# Tuning a minibinder against GroES

The target is a viral co-chaperonin, GroES.

Target sequence: MEMTPYGDYLLLKEREKAEKTKSGIIITNGIDGDYVYADVEATGPGLYTTTGTKIPMTVEAGDVVLLHTSMTGDQKRVKLEDTEYLLVRESEIVMLSKSSK

Starting binder: SEEQMKRNRKTLMRFSRLFSIRVQEFLQEVRMMMKKGMLSPKLRKRKLKKIKDYKDMLKFMLKLLKFFGASPEVKKMVKRKIKMLDKMEKKLKS

Backbone model:
């Protein structure tokens, strides 16, 4: 069964800590903190303004995103077919690496 | 590279603005619930947890904004939201 996110939500697969160097995201070593990388599996269609204009998603499936660990708590996790994902809103990520496609 | 730095700055500024709107909406909700007497002790505890998470996120965003040389406007906006969360936290703990 395939499910897609609603609104401006992202379905993310959190990367293991050892996979940070494979992402292509360049974060200089001057930044300390608890963060994770995640692969974007799917995105919602986006939101609309009060005037009906679509606010398109910036994030696309295949992208890699960076999140602070405060946005990875249990309430953000969903299990689909024995795989755990993060379900977060686009506004809850801090950095984005586009696929080189 | 310098091009990558510029892209990261732009993306970070966009997400910082979006998240600040989320924080503003959250605070408006909490203020409404306080006015209507709708904060049970359990719900109050959940709101305090979310405040902590939002502050942690915003502080991390601020570190990144400074690192990537983002505009003073965006940095000021984030600092203001942190102060608003601090203020609400004090109200809920009192």
């Amino acid at each position: 069964m395939e499910m897609t996110p609603y609104g401006d939500y992202l379905l993310l697969k959190e990367r293991e800590k050892a996979e940070k160097t494979k992402s292509g995201i360049i974060i200089t070593n001057g930044i300390d903190g608890d963060y994770v990388y995640a692969d974007v599996e799917a995105t919602g269609p986006g939101l609309y303004t009060t005037t009906g204009t679509k606010i398109p998603m910036t994030v696309e499936a295949g992208d890699v995103v960076l999140l602070h660990t405060s946005m990875t708590g249990d309430q953000k996790r969903v299990k689909l077919e024995d795989t755990e994902y993060l379900l977060v809103r686009e506004s809850e990520i801090v950095m984005l690496s586009k696929s080189s496609k | 590279s310098e091009e990558q730095m510029k892209r990261n700055r732009k993306t970070l500024m966009r997400f910082s603005r979006l998240f600040s709107i989320r924080v503003q909406e959250f605070l408006q909700e909490v203020r409404m619930m306080m006015k209507k007497g709708m904060l049970s002790p359990k719900l109050r505890k959940r709101k305090l947890k979310k405040i902590k998470d939002y502050k942690d996120m915003l502080k991390f965003m601020l570190k990144l904004l400074k690192f990537f040389g983002a505009s003073p406007e965006v940095k000021k906006m984030v600092k203001r939201k942190i102060k608003m969360l601090d203020k609400m936290e004090k109200k809920l703990k009192s």

All structures and outcomes here are computed predictions, not laboratory measurements.

## Round 1: M61R

The starting binder is our first template. Its M61, on helix 2, rests against target V94. Is M61R likely to strengthen binding?

Prediction: No, it is probably neutral. Arginine keeps that contact and hydrogen-bonds to the backbone of target S91 and I93, perhaps just repaying the cost of burying a charge. The template keeps M61.

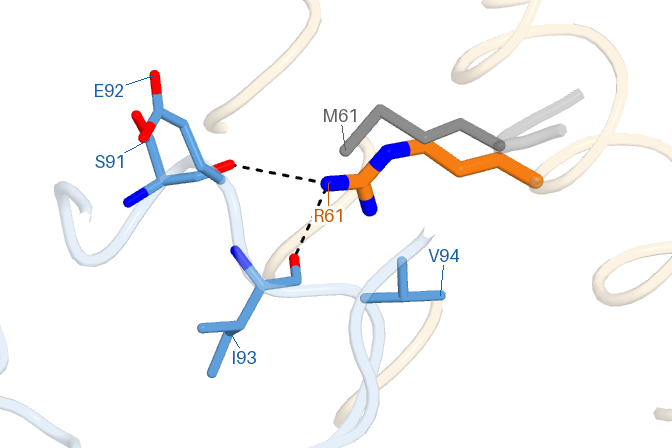
M61R beside target S91, I93 and V94, with the old side chain gray, the new one orange and target residues blue. These views use one predicted model apiece and draw its polar contacts as dashes; the text counts only contacts that most of the models share.

## Round 2: F15W

On binder helix 1, F15 nestles against target E90, I93 and V94. Suppose F15W is introduced: what happens to binding?

Prediction: It probably weakens greatly. No reliable bound structure emerges, possibly because the indole is too bulky. F15 stays.

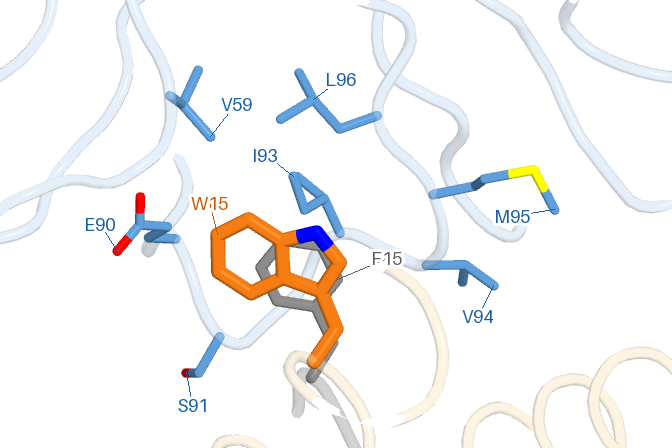
F15W among target E90, I93 and V94.

## Round 3: L64F

L64, on binder helix 2, touches target I31 and V94. Does L64F weaken binding?

Prediction: No, binding looks unaffected. The ring adds target L66 and M95, but binder Y54 and M61 lose contacts, which may cancel the gain. L64 stays.

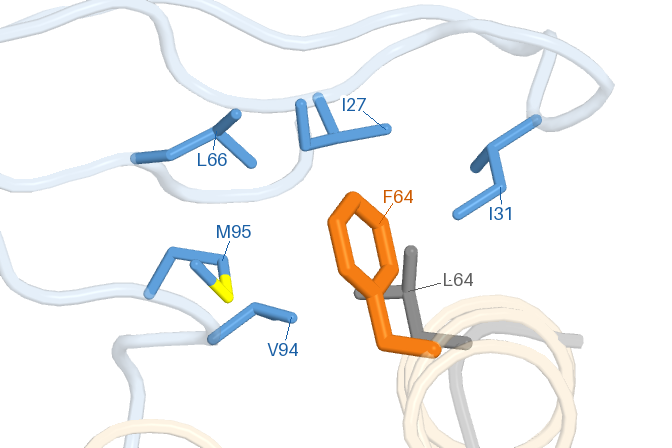
L64F near target I31, L66, V94 and M95.

## Round 4: N8Y, L18N, D53F

Binder N8 and L18, on helix 1, meet target M95 and S91 respectively, while D53, on helix 2, makes a backbone hydrogen bond with target S70. Are these mutations likely to strengthen binding?

Prediction: No, they probably weaken it severely. The binder cannot be placed with confidence, leaving the cause unclear. None is kept.

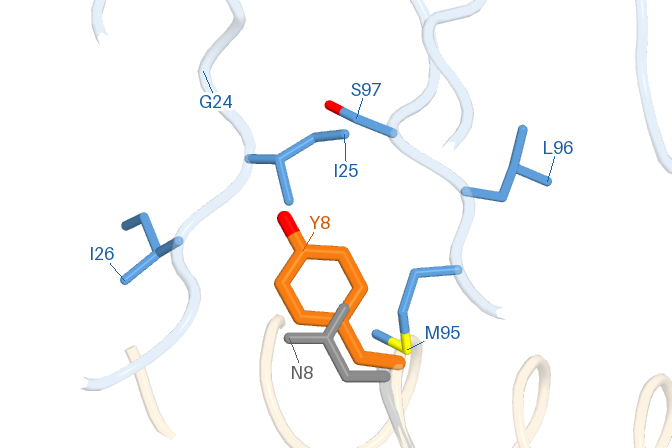
N8Y overlaid on the template's pose, near target I25 and M95.

## Round 5: F15Y

Binder F15 still lies against target E90, I93 and V94. What would F15Y do to binding?

Prediction: It would likely improve. Tyrosine preserves those contacts and hydrogen-bonds to target E90, suggesting room for a hydroxyl, though not for tryptophan's extra ring. This becomes the template.

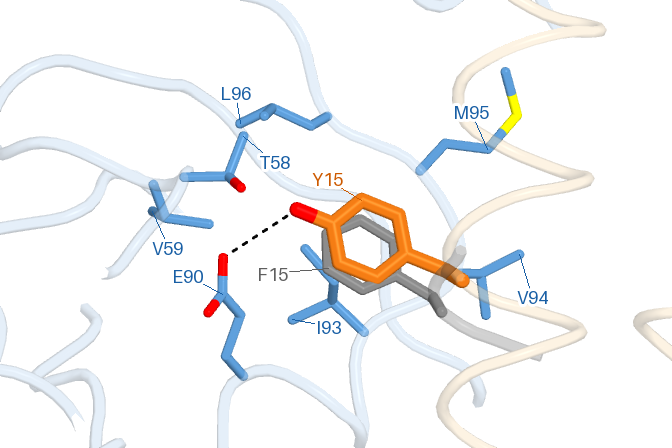
F15Y beside target T58, E90 and I93.

## Round 6: R22Q

R22, on binder helix 1, forms a salt bridge with target E92 but sits close to the positive target R89. Does R22Q weaken binding?

Prediction: No, it is expected to strengthen it. Glutamine still touches both and hydrogen-bonds to target S91 and E92. Relief from charge repulsion plausibly outweighs the lost salt bridge. Q22 carries forward.

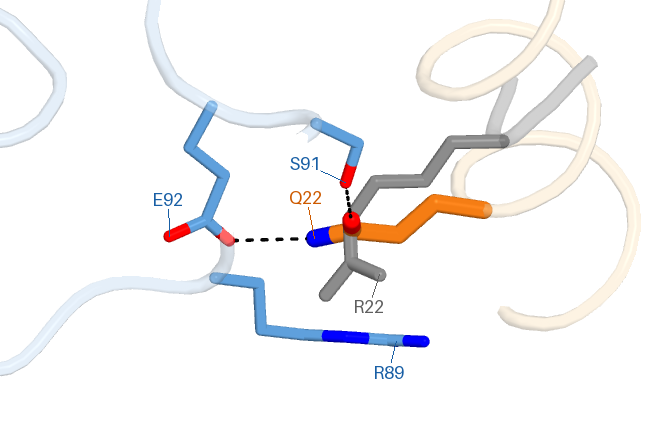
R22Q facing target R89, S91 and E92.

## Round 7: Q4V, L18V, D53P

Binder Q4, early in helix 1, grazes target G24 and I26; binder L18 touches target S91, and D53 has its backbone hydrogen bond with target S70. Is this set likely to strengthen binding?

Prediction: No, it probably weakens it greatly. V18 still reaches target S91, but P53 loses the hydrogen bond. Proline may distort helix 2, though its effect is not isolated. The template stands.

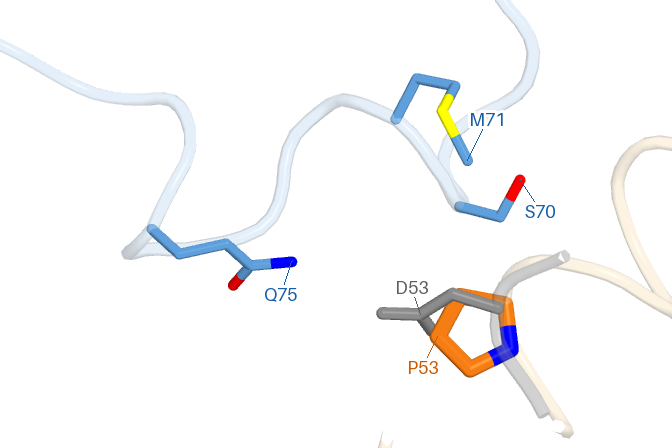
D53P near target S70, M71 and Q75.

## Round 8: Q22R, F60M, L64K

Binder Q22 hydrogen-bonds to target S91 and E92. On helix 2, F60 contacts target Y35, H68 and V94, and L64 meets target I31 and V94. Suppose all three mutate: how does binding respond?

Prediction: It probably becomes much weaker, with no dependable pose. Renewed repulsion, a lost ring and a charge beside nonpolar groups could each contribute. All are discarded.

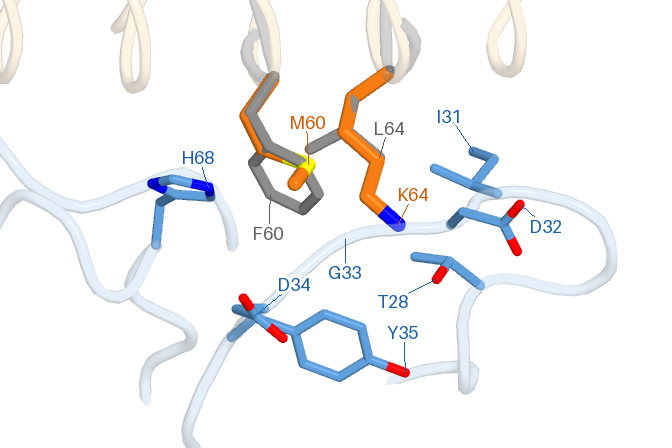
F60M and L64K overlaid on the template's pose, near target I31, Y35 and H68.

## Round 9: F60L

Binder F60, against target Y35, H68 and V94, now changes alone. Does F60L weaken binding?

Prediction: Yes, modelled binding drops sharply, and the binder's placement becomes uncertain. Leucine is also hydrophobic, so the site seems to need the ring's size or flat face. F60 stays.

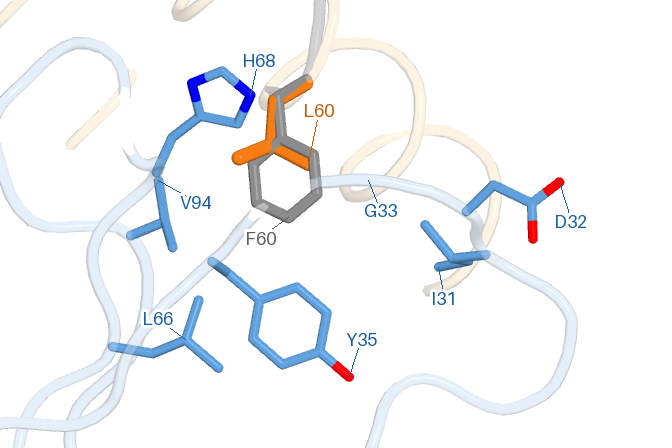
F60L overlaid on the template's pose, near target Y35, H68 and V94.

## Round 10: Q4E, T11S, R14Y

Along binder helix 1, Q4 skims target G24 and I26, T11 brushes target V94 and L96, and R14 leans on target T58. Are these mutations likely to strengthen binding?

Prediction: Yes, likely. S11 hydrogen-bonds to the backbone of target L96, Y14 keeps target T58, and E4 remains peripheral, although binder Y15 loses target E90. The new bond may help, but no mutation can claim sole credit. All three enter the template.

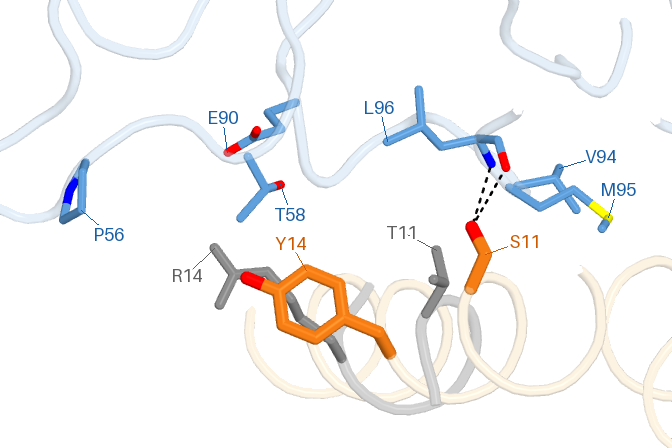
R14Y and T11S near target T58 and L96.

## Round 11: N8W

Binder N8 touches target M95. Suppose tryptophan replaces it: what happens to binding?

Prediction: It probably weakens. W8 contacts target L96 and S97 instead, perhaps because it is too large to settle against M95. N8 stays.

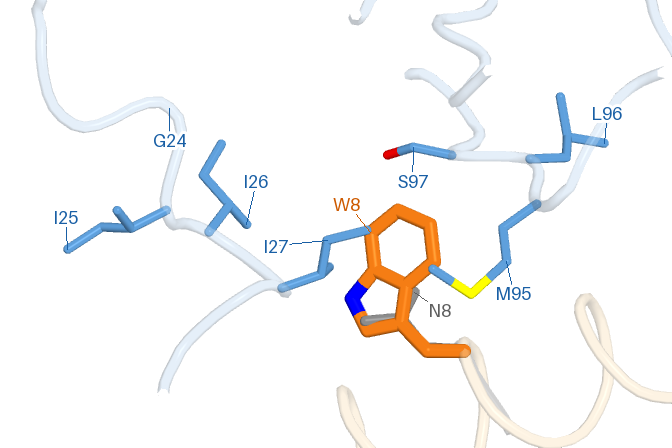
N8W beside target M95, L96 and S97.

## Round 12: Y14L, D53M, F60T

Binder Y14 rests on target T58, D53 now only grazes target S70 and M71, and F60 meets target Y35, H68 and V94. Do these mutations weaken binding?

Prediction: Yes, a large loss is expected, with no convincing complex. Removing the F60 ring could suffice, as round 9 suggests. The template is unchanged.

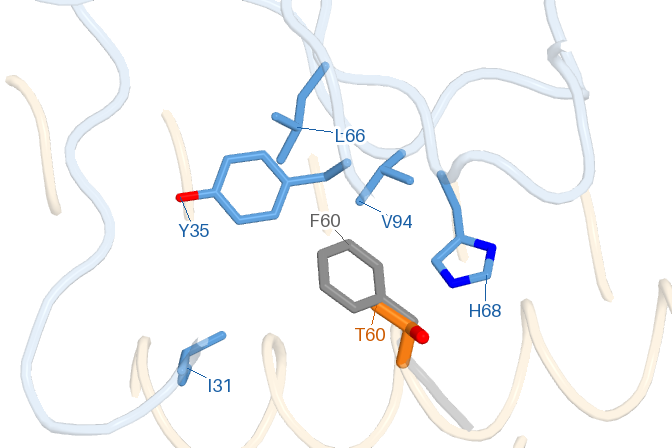
F60T overlaid on the template's pose, near target Y35, H68 and V94.

## Round 13: S11M, D56Y, K63V

Binder S11 bonds to the backbone of target L96. On helix 2, D56 lightly touches target H68 and S70, and K63 skims target I31. Is this combination likely to strengthen binding?

Prediction: No, it probably weakens it severely. Methionine lacks serine's hydrogen-bonding hydroxyl, but without a trustworthy structure that explanation is tentative. None is kept.

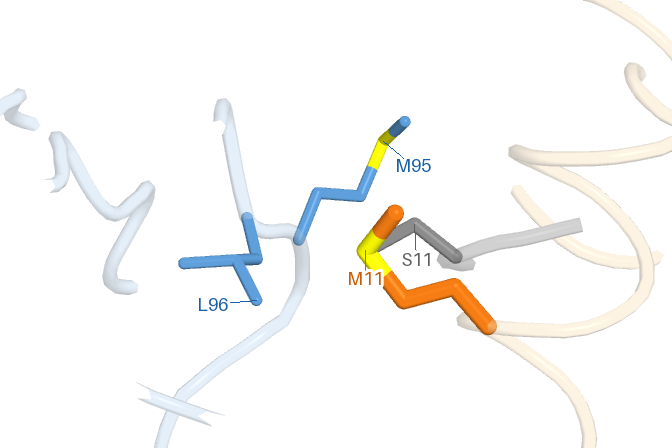
S11M beside target M95 and L96.

## Round 14: N8M, L12V, M57N

On binder helix 1, N8 touches target M95, and L12 target V94 and M95. On helix 2, M57 spans target M71, E92, I93 and V94. What would these mutations do to binding?

Prediction: It would likely improve. M8 bridges target I25 and M95, while V12 keeps only target M95 and N57 only target M71. Binder R7 gains hydrogen bonds to the backbone of target L96 and S97. A better-seated helix 1 may outweigh the lost packing. The whole set carries forward.

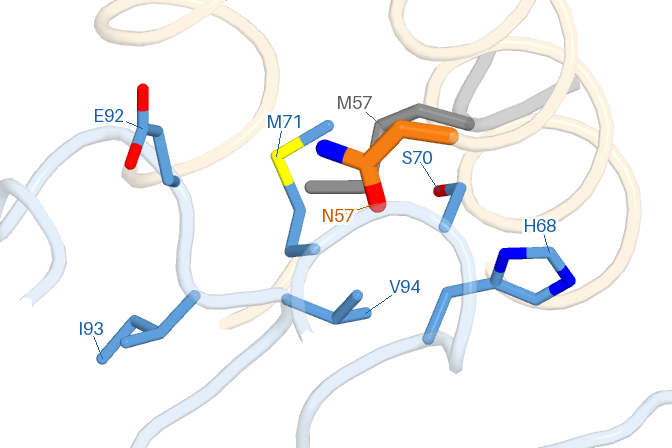
M57N near target M71, E92, I93 and V94.

## Round 15: R7Y, V12W, L64F

Binder R7 bonds to the backbone of target L96 and S97, V12 touches target M95, and L64 meets target I31 and V94. Do these aromatic replacements weaken binding?

Prediction: Yes, predicted binding falls steeply, leaving no credible pose. L64F looks neutral in round 3, so lost R7 bonds or crowding by W12 are likelier causes. The template stands.

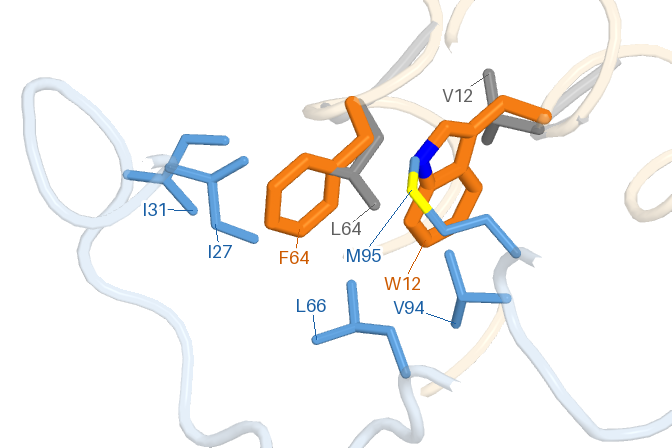
L64F and V12W overlaid on the template's pose, near target I31, V94 and M95.

## Round 16: Y15F

Binder Y15 now hydrogen-bonds to target T58 and lies against E90, I93, V94 and M95. Is Y15F likely to strengthen binding?

Prediction: No, it is probably neutral. Phenylalanine keeps the packing and adds target V59, while binder Y14 takes over bonding to T58. That may explain why the hydroxyl matters less than in round 5. Y15 stays.

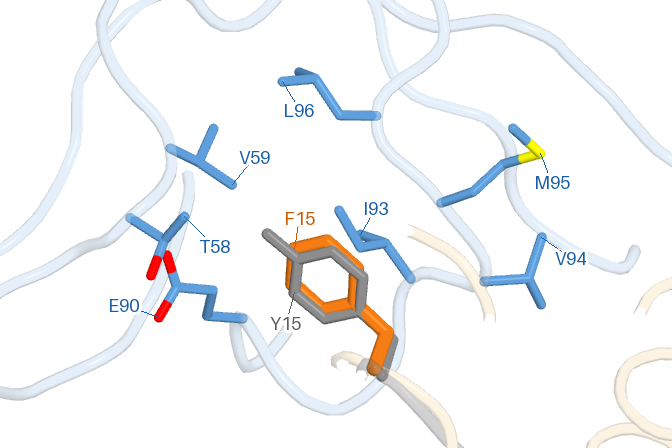
Y15F among target T58, V59, E90 and I93.

## Round 17: E4Q, Y14T, F60Q

Binder E4 grazes target G24, Y14 touches target T58, and F60 sits among target I31, G33, Y35, H68 and V94. Suppose these mutations are made: what happens to binding?

Prediction: It probably weakens greatly, with no well-defined complex. A polar amide is presumably a poor substitute for the F60 ring, though the other changes may contribute. All are discarded.

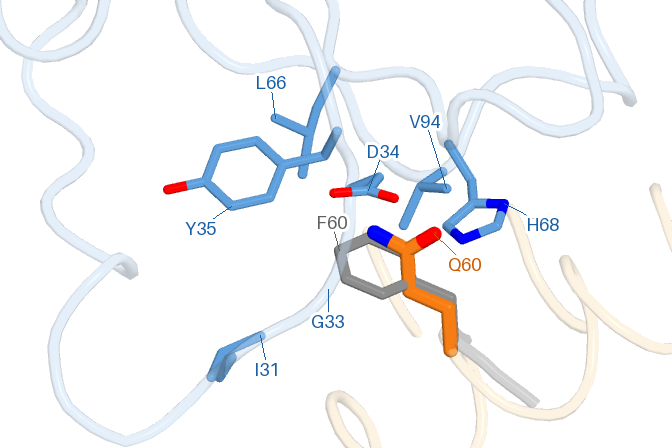
F60Q overlaid on the template's pose, near target I31, Y35 and H68.

## Round 18: M8N, V12A, Y14R

Binder M8 contacts target I25 and M95, V12 target M95, and Y14 target T58. Do these mutations weaken binding?

Prediction: No, binding looks unaffected. N8 and A12 still reach target M95, and R14 hydrogen-bonds to target T58. Binder R7 loses its bonds to the target backbone, but gains such as a salt bridge from binder K63 to target D32 may compensate. The template is retained.

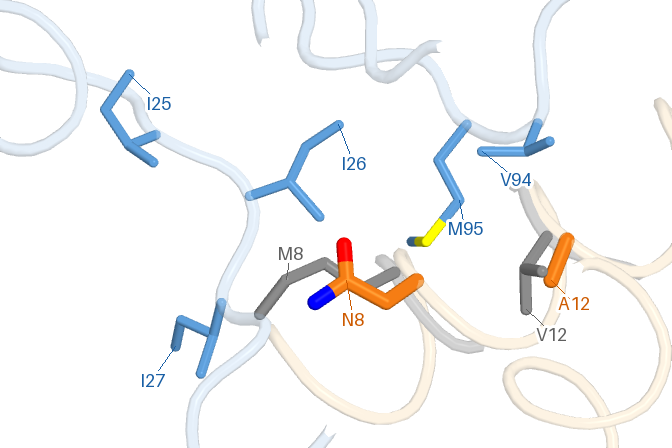
M8N and V12A near target I25 and M95.

## Round 19: S11M, F19K, L64D

Binder S11 touches target M95 and bonds to the L96 backbone. Binder F19, on helix 1, covers target S91 and E92, and L64 meets target I31 and V94. Is this set likely to strengthen binding?

Prediction: No, it probably weakens it severely, and no reliable pose remains. Losing the serine bond and replacing hydrophobic side chains with charges are plausible causes. None is kept.

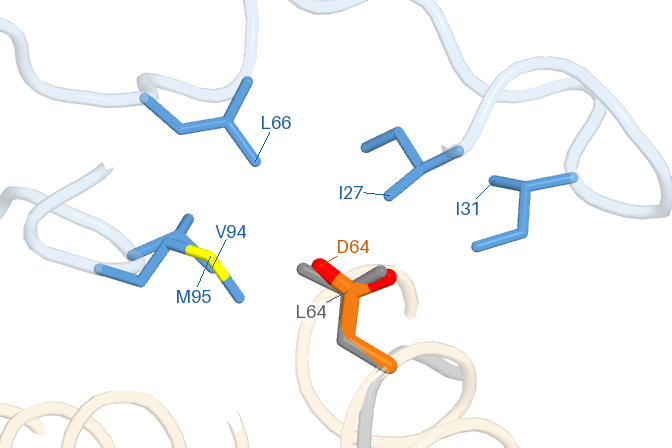
L64D overlaid on the template's pose, near target I31 and V94.

## What the target wants

The best design is the round 14 template, predicted to bind far better than the start. It carries Q4E, N8M, T11S, L12V, R14Y, F15Y, R22Q and M57N.

Final binder: SEEEMKRMRKSVMYYSRLFSIQVQEFLQEVRMMMKKGMLSPKLRKRKLKKIKDYKDNLKFMLKLLKFFGASPEVKKMVKRKIKMLDKMEKKLKS

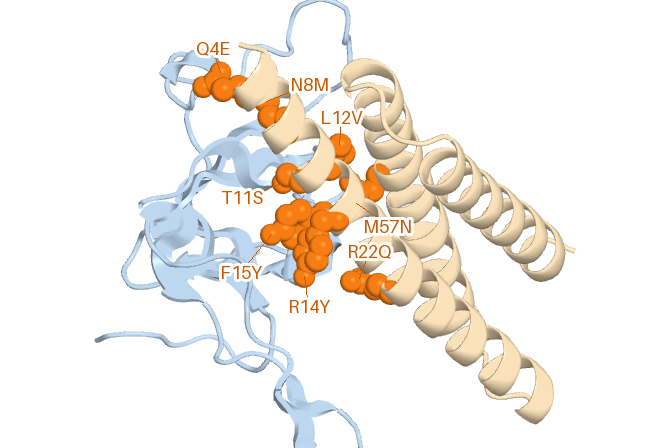
The final complex, with the target pale blue, the binder pale orange and side chains that differ from the start as orange spheres.

The predictions favor hydrophobic cover over target I31, V94 and M95, supplied by binder M8, V12, F60, M61, L64, F67 and F68. The clearest preferences are for phenylalanine at binder position 60, against target Y35 and H68, and tyrosine or phenylalanine at 15, against target I93.

Around this core, they favor neutral, polar binder Q22 beside target R89 and E92. Binder R7 and a small S11 supply hydrogen bonds to the target backbone around L96, though their support comes only from combined mutations.

In the binder, the predictions argue against tryptophan at 8 or 15 and against removing the ring at 60. Less certainly, they also disfavor methionine at 11, proline at 53 and charges at 19 or 64.